Substitutions in a minibinder against a DUF4326 domain-containing protein

The starting design is a helical minibinder of 94 residues, modelled against a DUF4326 domain-containing protein from Bacteroidetes bacterium ADurb.Bin028.

Target sequence: MKRVQRKRTKGYRIPENTKYVGRPTKWGNPFRVEDLGAEESVKRYKECILNNAMCYYYIDEIEASIQFDRFKWMSENLEQLRGFDLACFCSLSVPCHADALIELLS

Starting binder: GEMLEKIKNFLEEVKNMNEDELEEFIDEISYDFFESIWKYAKNEENGEEFIELFEKYGSEETVKALKEAIKVSEEDPSQFAAYFIDILFDIVAQ

The predicted pose of the binder on its target:
């Protein structure tokens, strides 16, 4: 499994044997890098998949419920990604949530 | 129907965006909306009408990509949003 950087250019298509894991898919990372930095964003994302009940990063009760359901779904469906490369818009030189997904499946 | 009008209004809004505006816009949209588009489009009764709508917004190449996106998403419906977003970036690049 490797990361693939998705492009925004005209005619770009996600490669074969590749799954997109960015927003707005259910795999998207709600912990924005511009708010937290890449390391903290990825850490929180990984923690919420590993321990869905212990995700303390949400202050709004409705938002917390939505993200709890998403992270629960991710933990239950993680095996669907096995064998695919993982695409997001993040630069390959920057840590992102796709690195966490690859690590969890290694 | 009601869903087709929602999709038309969505595309009218998108058509006027640049790539940066589109990227910010799709971050605000629920993944459920994109799955709803797919469910609508894959229904045989709706599929022709859906494709005809997109012929107004995209090139022949873009419409061919949309048809493929609908088909391949049967293997993994959660990925339709990803394929559809590629098509949206094509539309704003015109």
């Amino acid at each position: 499994m490797k990361r693939v950087q998705r492009k925004r250019t005209k005619g770009y298509r996600i490669p074969e044997n590749t799954k997109y894991v960015g927003r707005p898919t259910k795999w998207g990372n709600p912990f924005r890098v511009e708010d937290l930095g890449a390391e903290e964003s990825v850490k929180r994302y990984k923690e919420c998949i590993l321990n869905n009940a212990m995700c303390y990063y949400y202050i709004d009760e409705i938002e917390a419920s939505i993200q709890f359901d998403r992270f629960k779904w991710m933990s239950e469906n993680l095996e669907q990604l096995r064998g695919f490369d993982l695409a997001c818009f993040c630069s390959l030189s920057v840590p992102c949530h796709a690195d966490a997904l690859i690590e969890l499946l290694s | 129907g009601e869903m087709l009008e929602k999709i038309k209004n969505f595309l009218e809004e998108v058509k006027n965006m640049n790539e940066d505006e589109l990227e910010e816009f799709i971050d605000e949209i629920s993944y459920d909306f994109f799955e709803s588009i797919w469910k609508y489009a894959k229904n045989e009764e709706n599929g022709e009408e859906f494709i005809e709508l997109f012929e107004k917004y995209g090139s022949e190449e873009t419409v061919k990509a949309l048809k493929e996106a609908i088909k391949v998403s049967e293997e993994d419906p959660s990925q339709f949003a990803a394929y559809f977003i590629d098509i949206l970036f094509d539309i704003v690049a015109q």

The binder sets helices 2, 3 and 6 against a surface rich in arginine and lysine. On helix 2, D20 and E23 form salt bridges with target R8, while D27 lies against target R23 and pairs with target R32. On helix 3, Y31 rests on target K26 and F34 on target P24.

Helix 6 runs along the target loop from R6 to I14. The backbone of binder A82 hydrogen-bonds to target R6, and binder F89 sits against the target's R8 and its own F89. Binder D86 and D90 pair with target R6 and R13, respectively, and both hydrogen-bond to the loop's backbone.

All structures here are predicted, and all outcomes come from scoring their interfaces, not from measurement. Each trial alters the baseline, meaning the best design so far, and is compared with it. Substitutions are always in the binder.

Trial 1. E19W puts a tryptophan on helix 2, replacing a glutamate that only grazes target R8. The design ranks about the same, and the baseline stays. W19 lies against target R8, T9 and K10, but binder D86 loses its hydrogen bond to target I14 and binder F89 leaves target R8. The added surface may be offset by these losses.

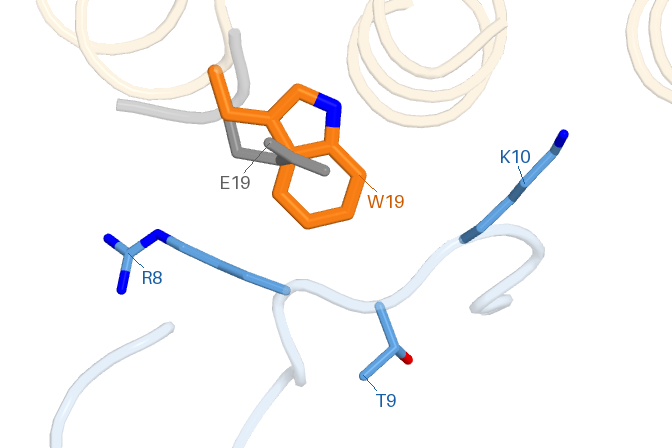
E19W beside target R8, T9 and K10, with the old side chain in gray, the new one in orange and target residues in blue. These views use one predicted model apiece and draw its polar contacts as dashes; the discussion ignores those that don't recur across predictions.

Trial 2. I85E places an acid on helix 6, where isoleucine rests on target R6 and P24. Predicted affinity is essentially unchanged, so I85 remains. E85 forms salt bridges with target R6 and R8, but the binder shifts, and its D20 and E23 lose their pairing with R8. The new acid seems to take over a partner that was already engaged, for no net benefit.

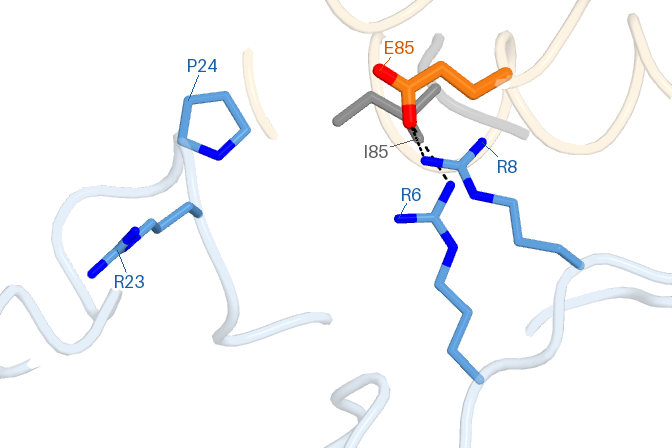
I85E with target R6, R8, R23 and P24.

Trial 3. I26R exchanges a helix 2 isoleucine, in marginal contact with target P24, for arginine. The variant ranks far worse and is dropped. It cannot be placed reliably on the target, so there are no new contacts to interpret. A long, positive side chain is plausibly unwelcome so near the target's arginines.

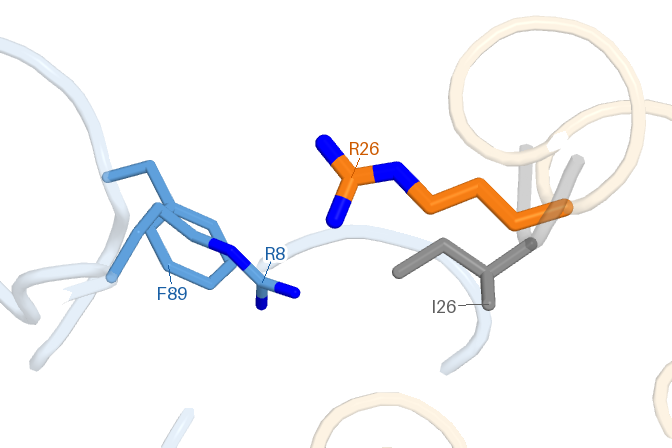
I26R with target R8 and F89.

Trial 4. A82V enlarges a helix 6 alanine that touches target Y20 and hydrogen-bonds through its backbone to target R6. The substitution is predicted to destabilize the complex and is not kept. No dependable binding arrangement emerges. Valine's branched side chain probably needs more room than there is where the helix comes this close to the target.

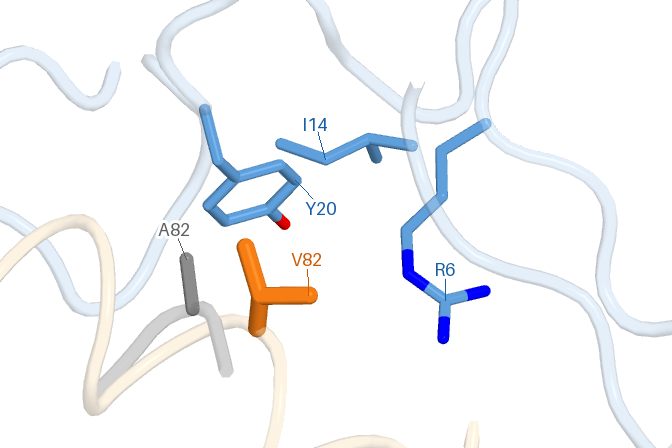
A82V with target R6, I14 and Y20.

Trial 5. S78N lengthens a helix 6 serine that just brushes target T25. This design ranks better and becomes the baseline. N78 settles against T25, and binder E19, E23 and I29 gain contact with target R8, F89 and P24, respectively. Meanwhile, binder Q79 gives up contact with target K19 and its hydrogen bond to target Y20. The longer polar side chain may help seat the binder more favorably overall.

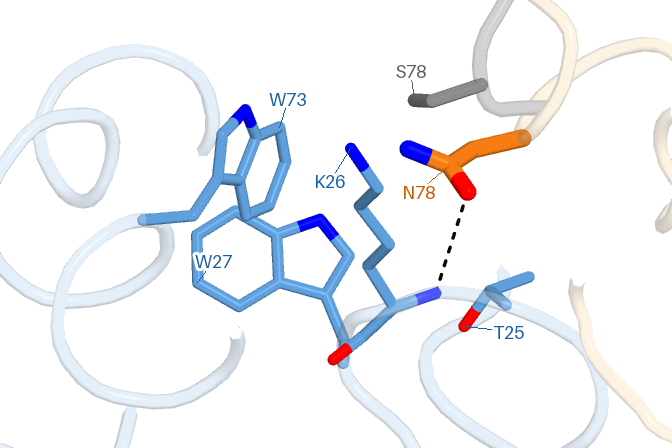
S78N with target T25, K26, W27 and W73.

Trial 6. E19P/F34M changes a helix 2 glutamate lying against target R8 and a helix 3 phenylalanine lying against target P24. Predicted affinity is higher, and both substitutions are carried forward. P19 and M34 keep the same partners, while a few contacts elsewhere disappear, including the salt bridge from binder D76 to target K19. The contacts do not explain the gain. Proline might steady the start of its helix, or flexible methionine might fit P24 better, but neither is tested alone.

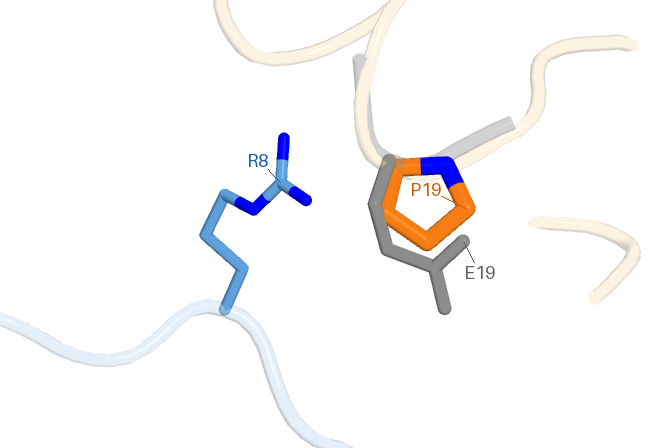
E19P, one of the paired substitutions, with target R8.

Trial 7. A82G removes the methyl group that touches target Y20, at the position whose backbone bonds to target R6. The change is predicted to stabilize the complex and joins the baseline. G82 keeps the hydrogen bond but no longer reaches Y20, and binder Y83 leaves target I14. In exchange, binder I26 meets target F89 and binder A65 meets target R13. Glycine usually costs a helix some stability, but together with the valine result this suggests that a close approach matters more here.

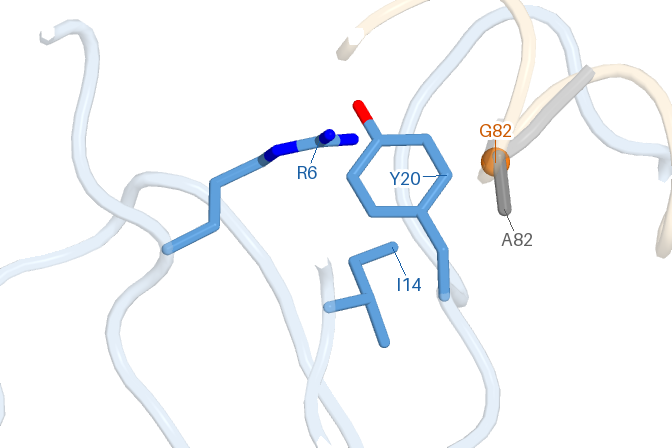
A82G with target R6, I14 and Y20.

Trial 8. E5K/S59D reverses a charge on helix 1 and adds an acid to a binder loop. Neither original residue has a lasting contact with the target. By the score, the result is level with the baseline, and neither change is adopted. K5 finds no partner, whereas D59 forms a salt bridge with target K10, which binder D90 and A93 now also touch. An exposed ion pair may gain little because water already solvates both charges well.

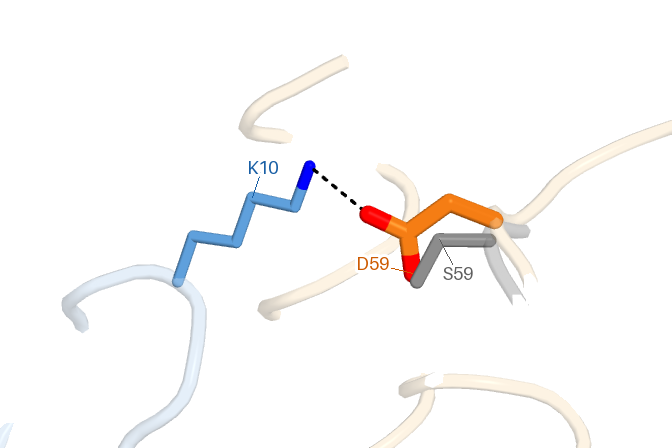
S59D, one of the paired substitutions, with target K10.

Trial 9. F10L trims a helix 1 phenylalanine that lies outside the interface. The ranking hardly moves, and F10 stays. Leucine does not engage the target either, although binder D27 gains a salt bridge with target R23. The modelled fold appears to tolerate a smaller hydrophobic residue here.

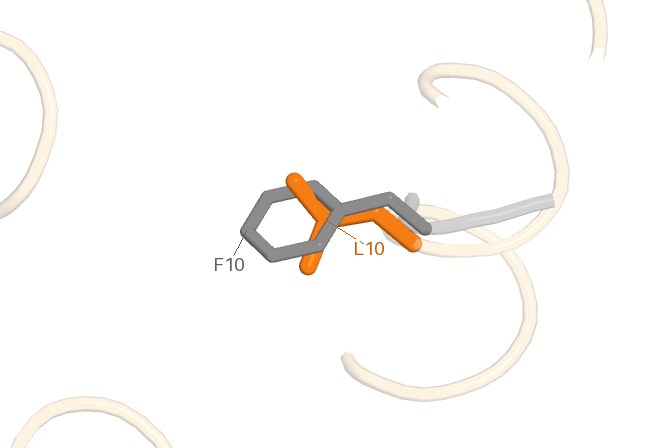
F10L, with no target residue near enough to draw.

Trial 10. S59D is now made alone, replacing the loop serine that has no regular target partner. Predicted affinity is about the same, leaving the baseline in place. D59 again pairs with target K10, and binder D90 again touches that lysine. This argues against E5K having masked a benefit in trial 8, and shows that a recurring salt bridge need not improve a design.

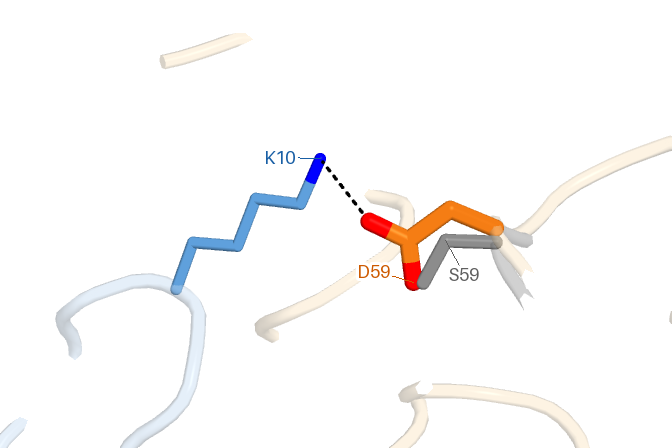
S59D with target K10.

Trial 11. N16K adds a positive charge on helix 1, at an asparagine with no consistent target contact. The design ranks alongside the baseline and is not retained. K16 also stays out of the interface, which probably explains why its charge is tolerated against so basic a target surface.

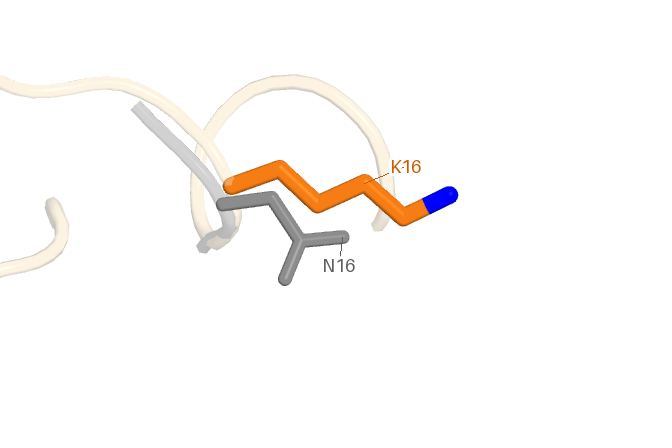
N16K, with no target residue close enough to show.

Trial 12. E74K reverses the charge of a loop glutamate that does not engage the target. It is predicted neither to stabilize nor to destabilize the complex appreciably, so E74 remains. K74 has no target partner either. Some contacts elsewhere lapse, including the hydrogen bond from binder G82 to target R6, so a single contact seems an unreliable guide to the outcome.

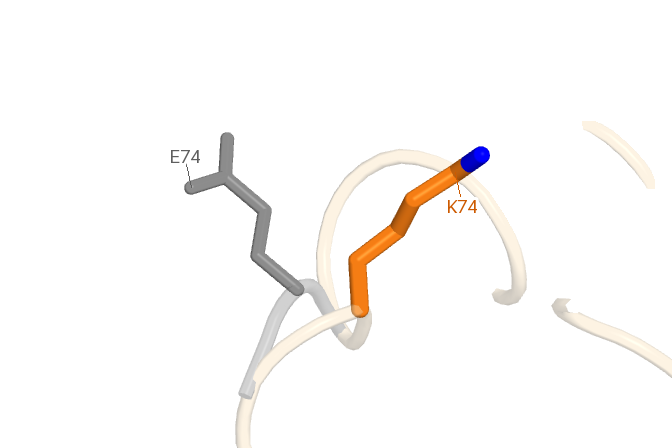
E74K, with no target residue within drawing range.

Trial 13. D86Y replaces a helix 6 aspartate that pairs with target R6, lies against target Y12 and R13, and hydrogen-bonds to the backbone of target I14. Predicted affinity is far lower, and the variant is discarded. Y86 rests on target G11, Y12 and R13 but makes neither the salt bridge nor the hydrogen bond, and helix 2 loses packing against target R8. The likely lesson is that a compact carboxylate can satisfy an arginine and a backbone amide together, which an aromatic ring cannot.

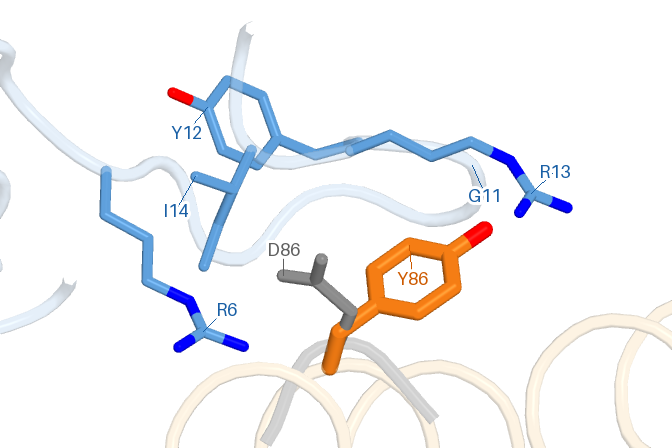
D86Y with target R6, G11, Y12, R13 and I14.

Trial 14. S59D/E74K combines the loop substitutions, at positions that make no persistent target contact in the baseline. The pair is neither superior nor inferior by the score and is set aside. D59 once more pairs with target K10, while K74 stays free. Each is neutral alone, and there is no sign that they cooperate.

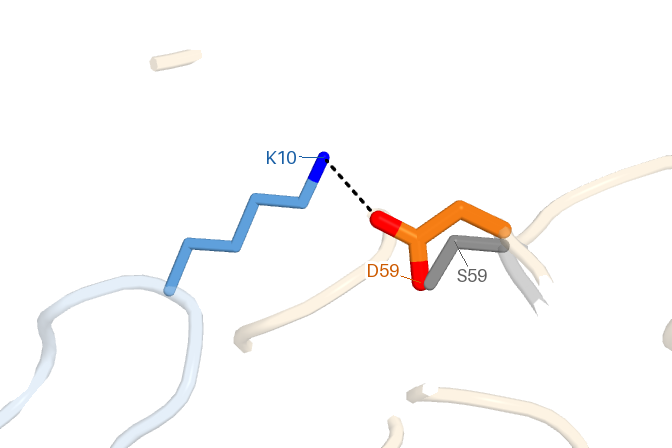
S59D, from the combined loop substitutions, with target K10.

Trial 15. D90W puts tryptophan on helix 6, where aspartate pairs with target R13 and hydrogen-bonds to the backbone of target G11. The variant is inferior by the score, so D90 stays. W90 spreads across target K10 through R13 and hydrogen-bonds to the backbone of target Y12, but the salt bridge is gone and helix 2 loses packing on target R8 and F89. Broader contact apparently does not repay those losses.

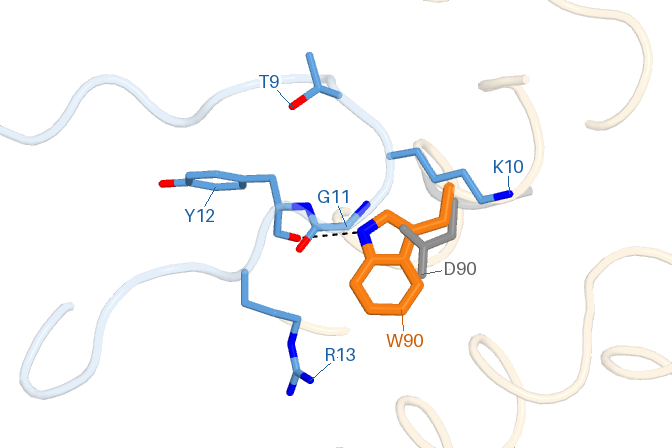
D90W with target T9, K10, G11, Y12 and R13.

Trial 16. P19W replaces the helix 2 proline that rests on target R8. The design ranks worse, and proline is kept. W19 touches target T9 instead, and binder G82 loses its hydrogen bond to target R6. Tryptophan is neutral against glutamate in trial 1, so proline may offer something that both lack, though the rest of the binder also differs between these trials.

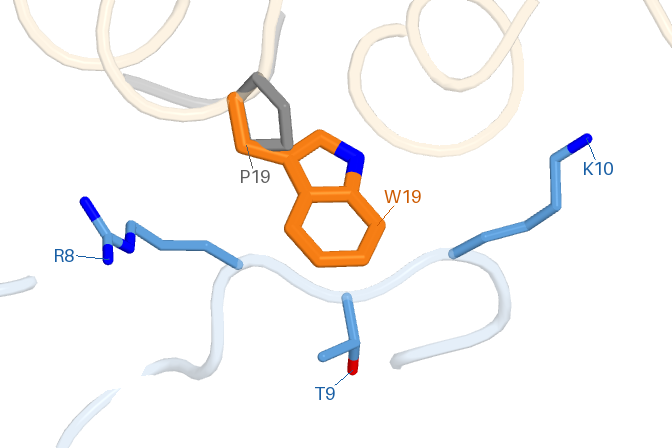
P19W with target R8, T9 and K10.

Trial 17. D90L substitutes leucine for the aspartate that links to target R13 and the backbone of target G11. It is predicted to destabilize the complex greatly and is rejected. L90 only skims G11, and binder P19, A65 and D86 lose contact with target R8, R13 and Y12, respectively. Leucine probably fares so poorly because it removes the polar interactions without offering tryptophan's partial compensation.

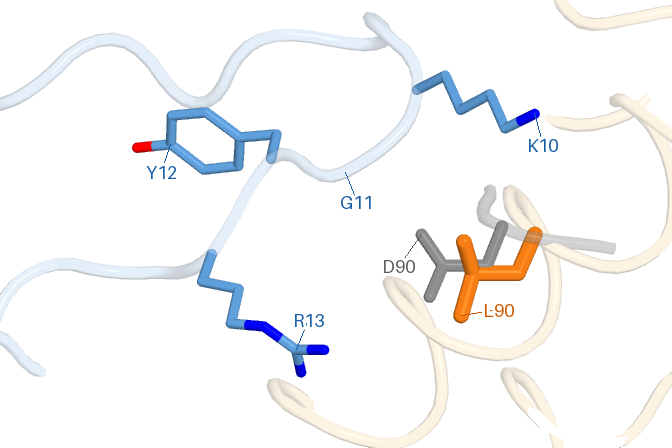
D90L with target K10, G11, Y12 and R13.

The best design overall is the baseline from trial 7, which carries E19P/F34M/S78N/A82G. It ranks far better than the starting design, and its interface is predicted with confidence.

Final binder: GEMLEKIKNFLEEVKNMNPDELEEFIDEISYDFMESIWKYAKNEENGEEFIELFEKYGSEETVKALKEAIKVSEEDPNQFAGYFIDILFDIVAQ

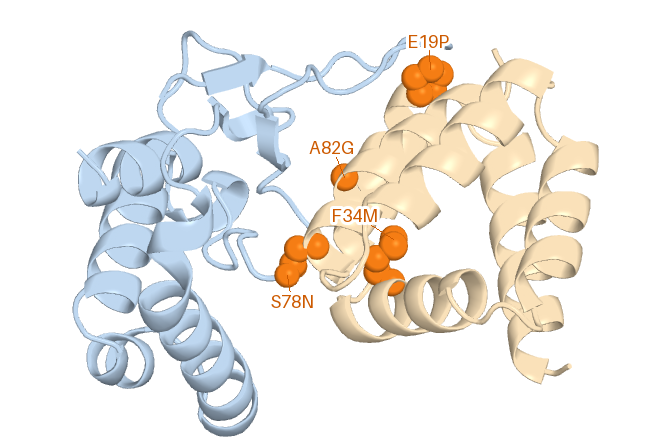
The whole final complex, with the target in pale blue, the binder in pale orange and side chains that differ from the start as orange spheres.

The predictions favor a binder that meets this target's basic loop with precisely placed acids. Aspartates at binder positions 86 and 90 have the clearest support, each joining a target arginine, R6 or R13, to a hydrogen bond with the loop's backbone. Binder D20 and E23 pair with target R8, while hydrophobic binder residues I26 and F89 cover target F89. Glycine is favored at binder position 82, close to target R6, and asparagine at 78, which in the final model touches target T25 and hydrogen-bonds to the backbone of target K26. Binder P19 and M34, against target R8 and P24, are favored as a pair.

The predictions argue against aromatic or aliphatic replacements for those key aspartates, and against valine at binder position 82, arginine at 26 and tryptophan in place of P19. Extra acids at 59 or 85 and the tested changes outside the interface bring no clear predicted gain. What the models reward is a close fit that preserves the existing salt bridges and backbone hydrogen bonds along the target's loop from R6 to I14.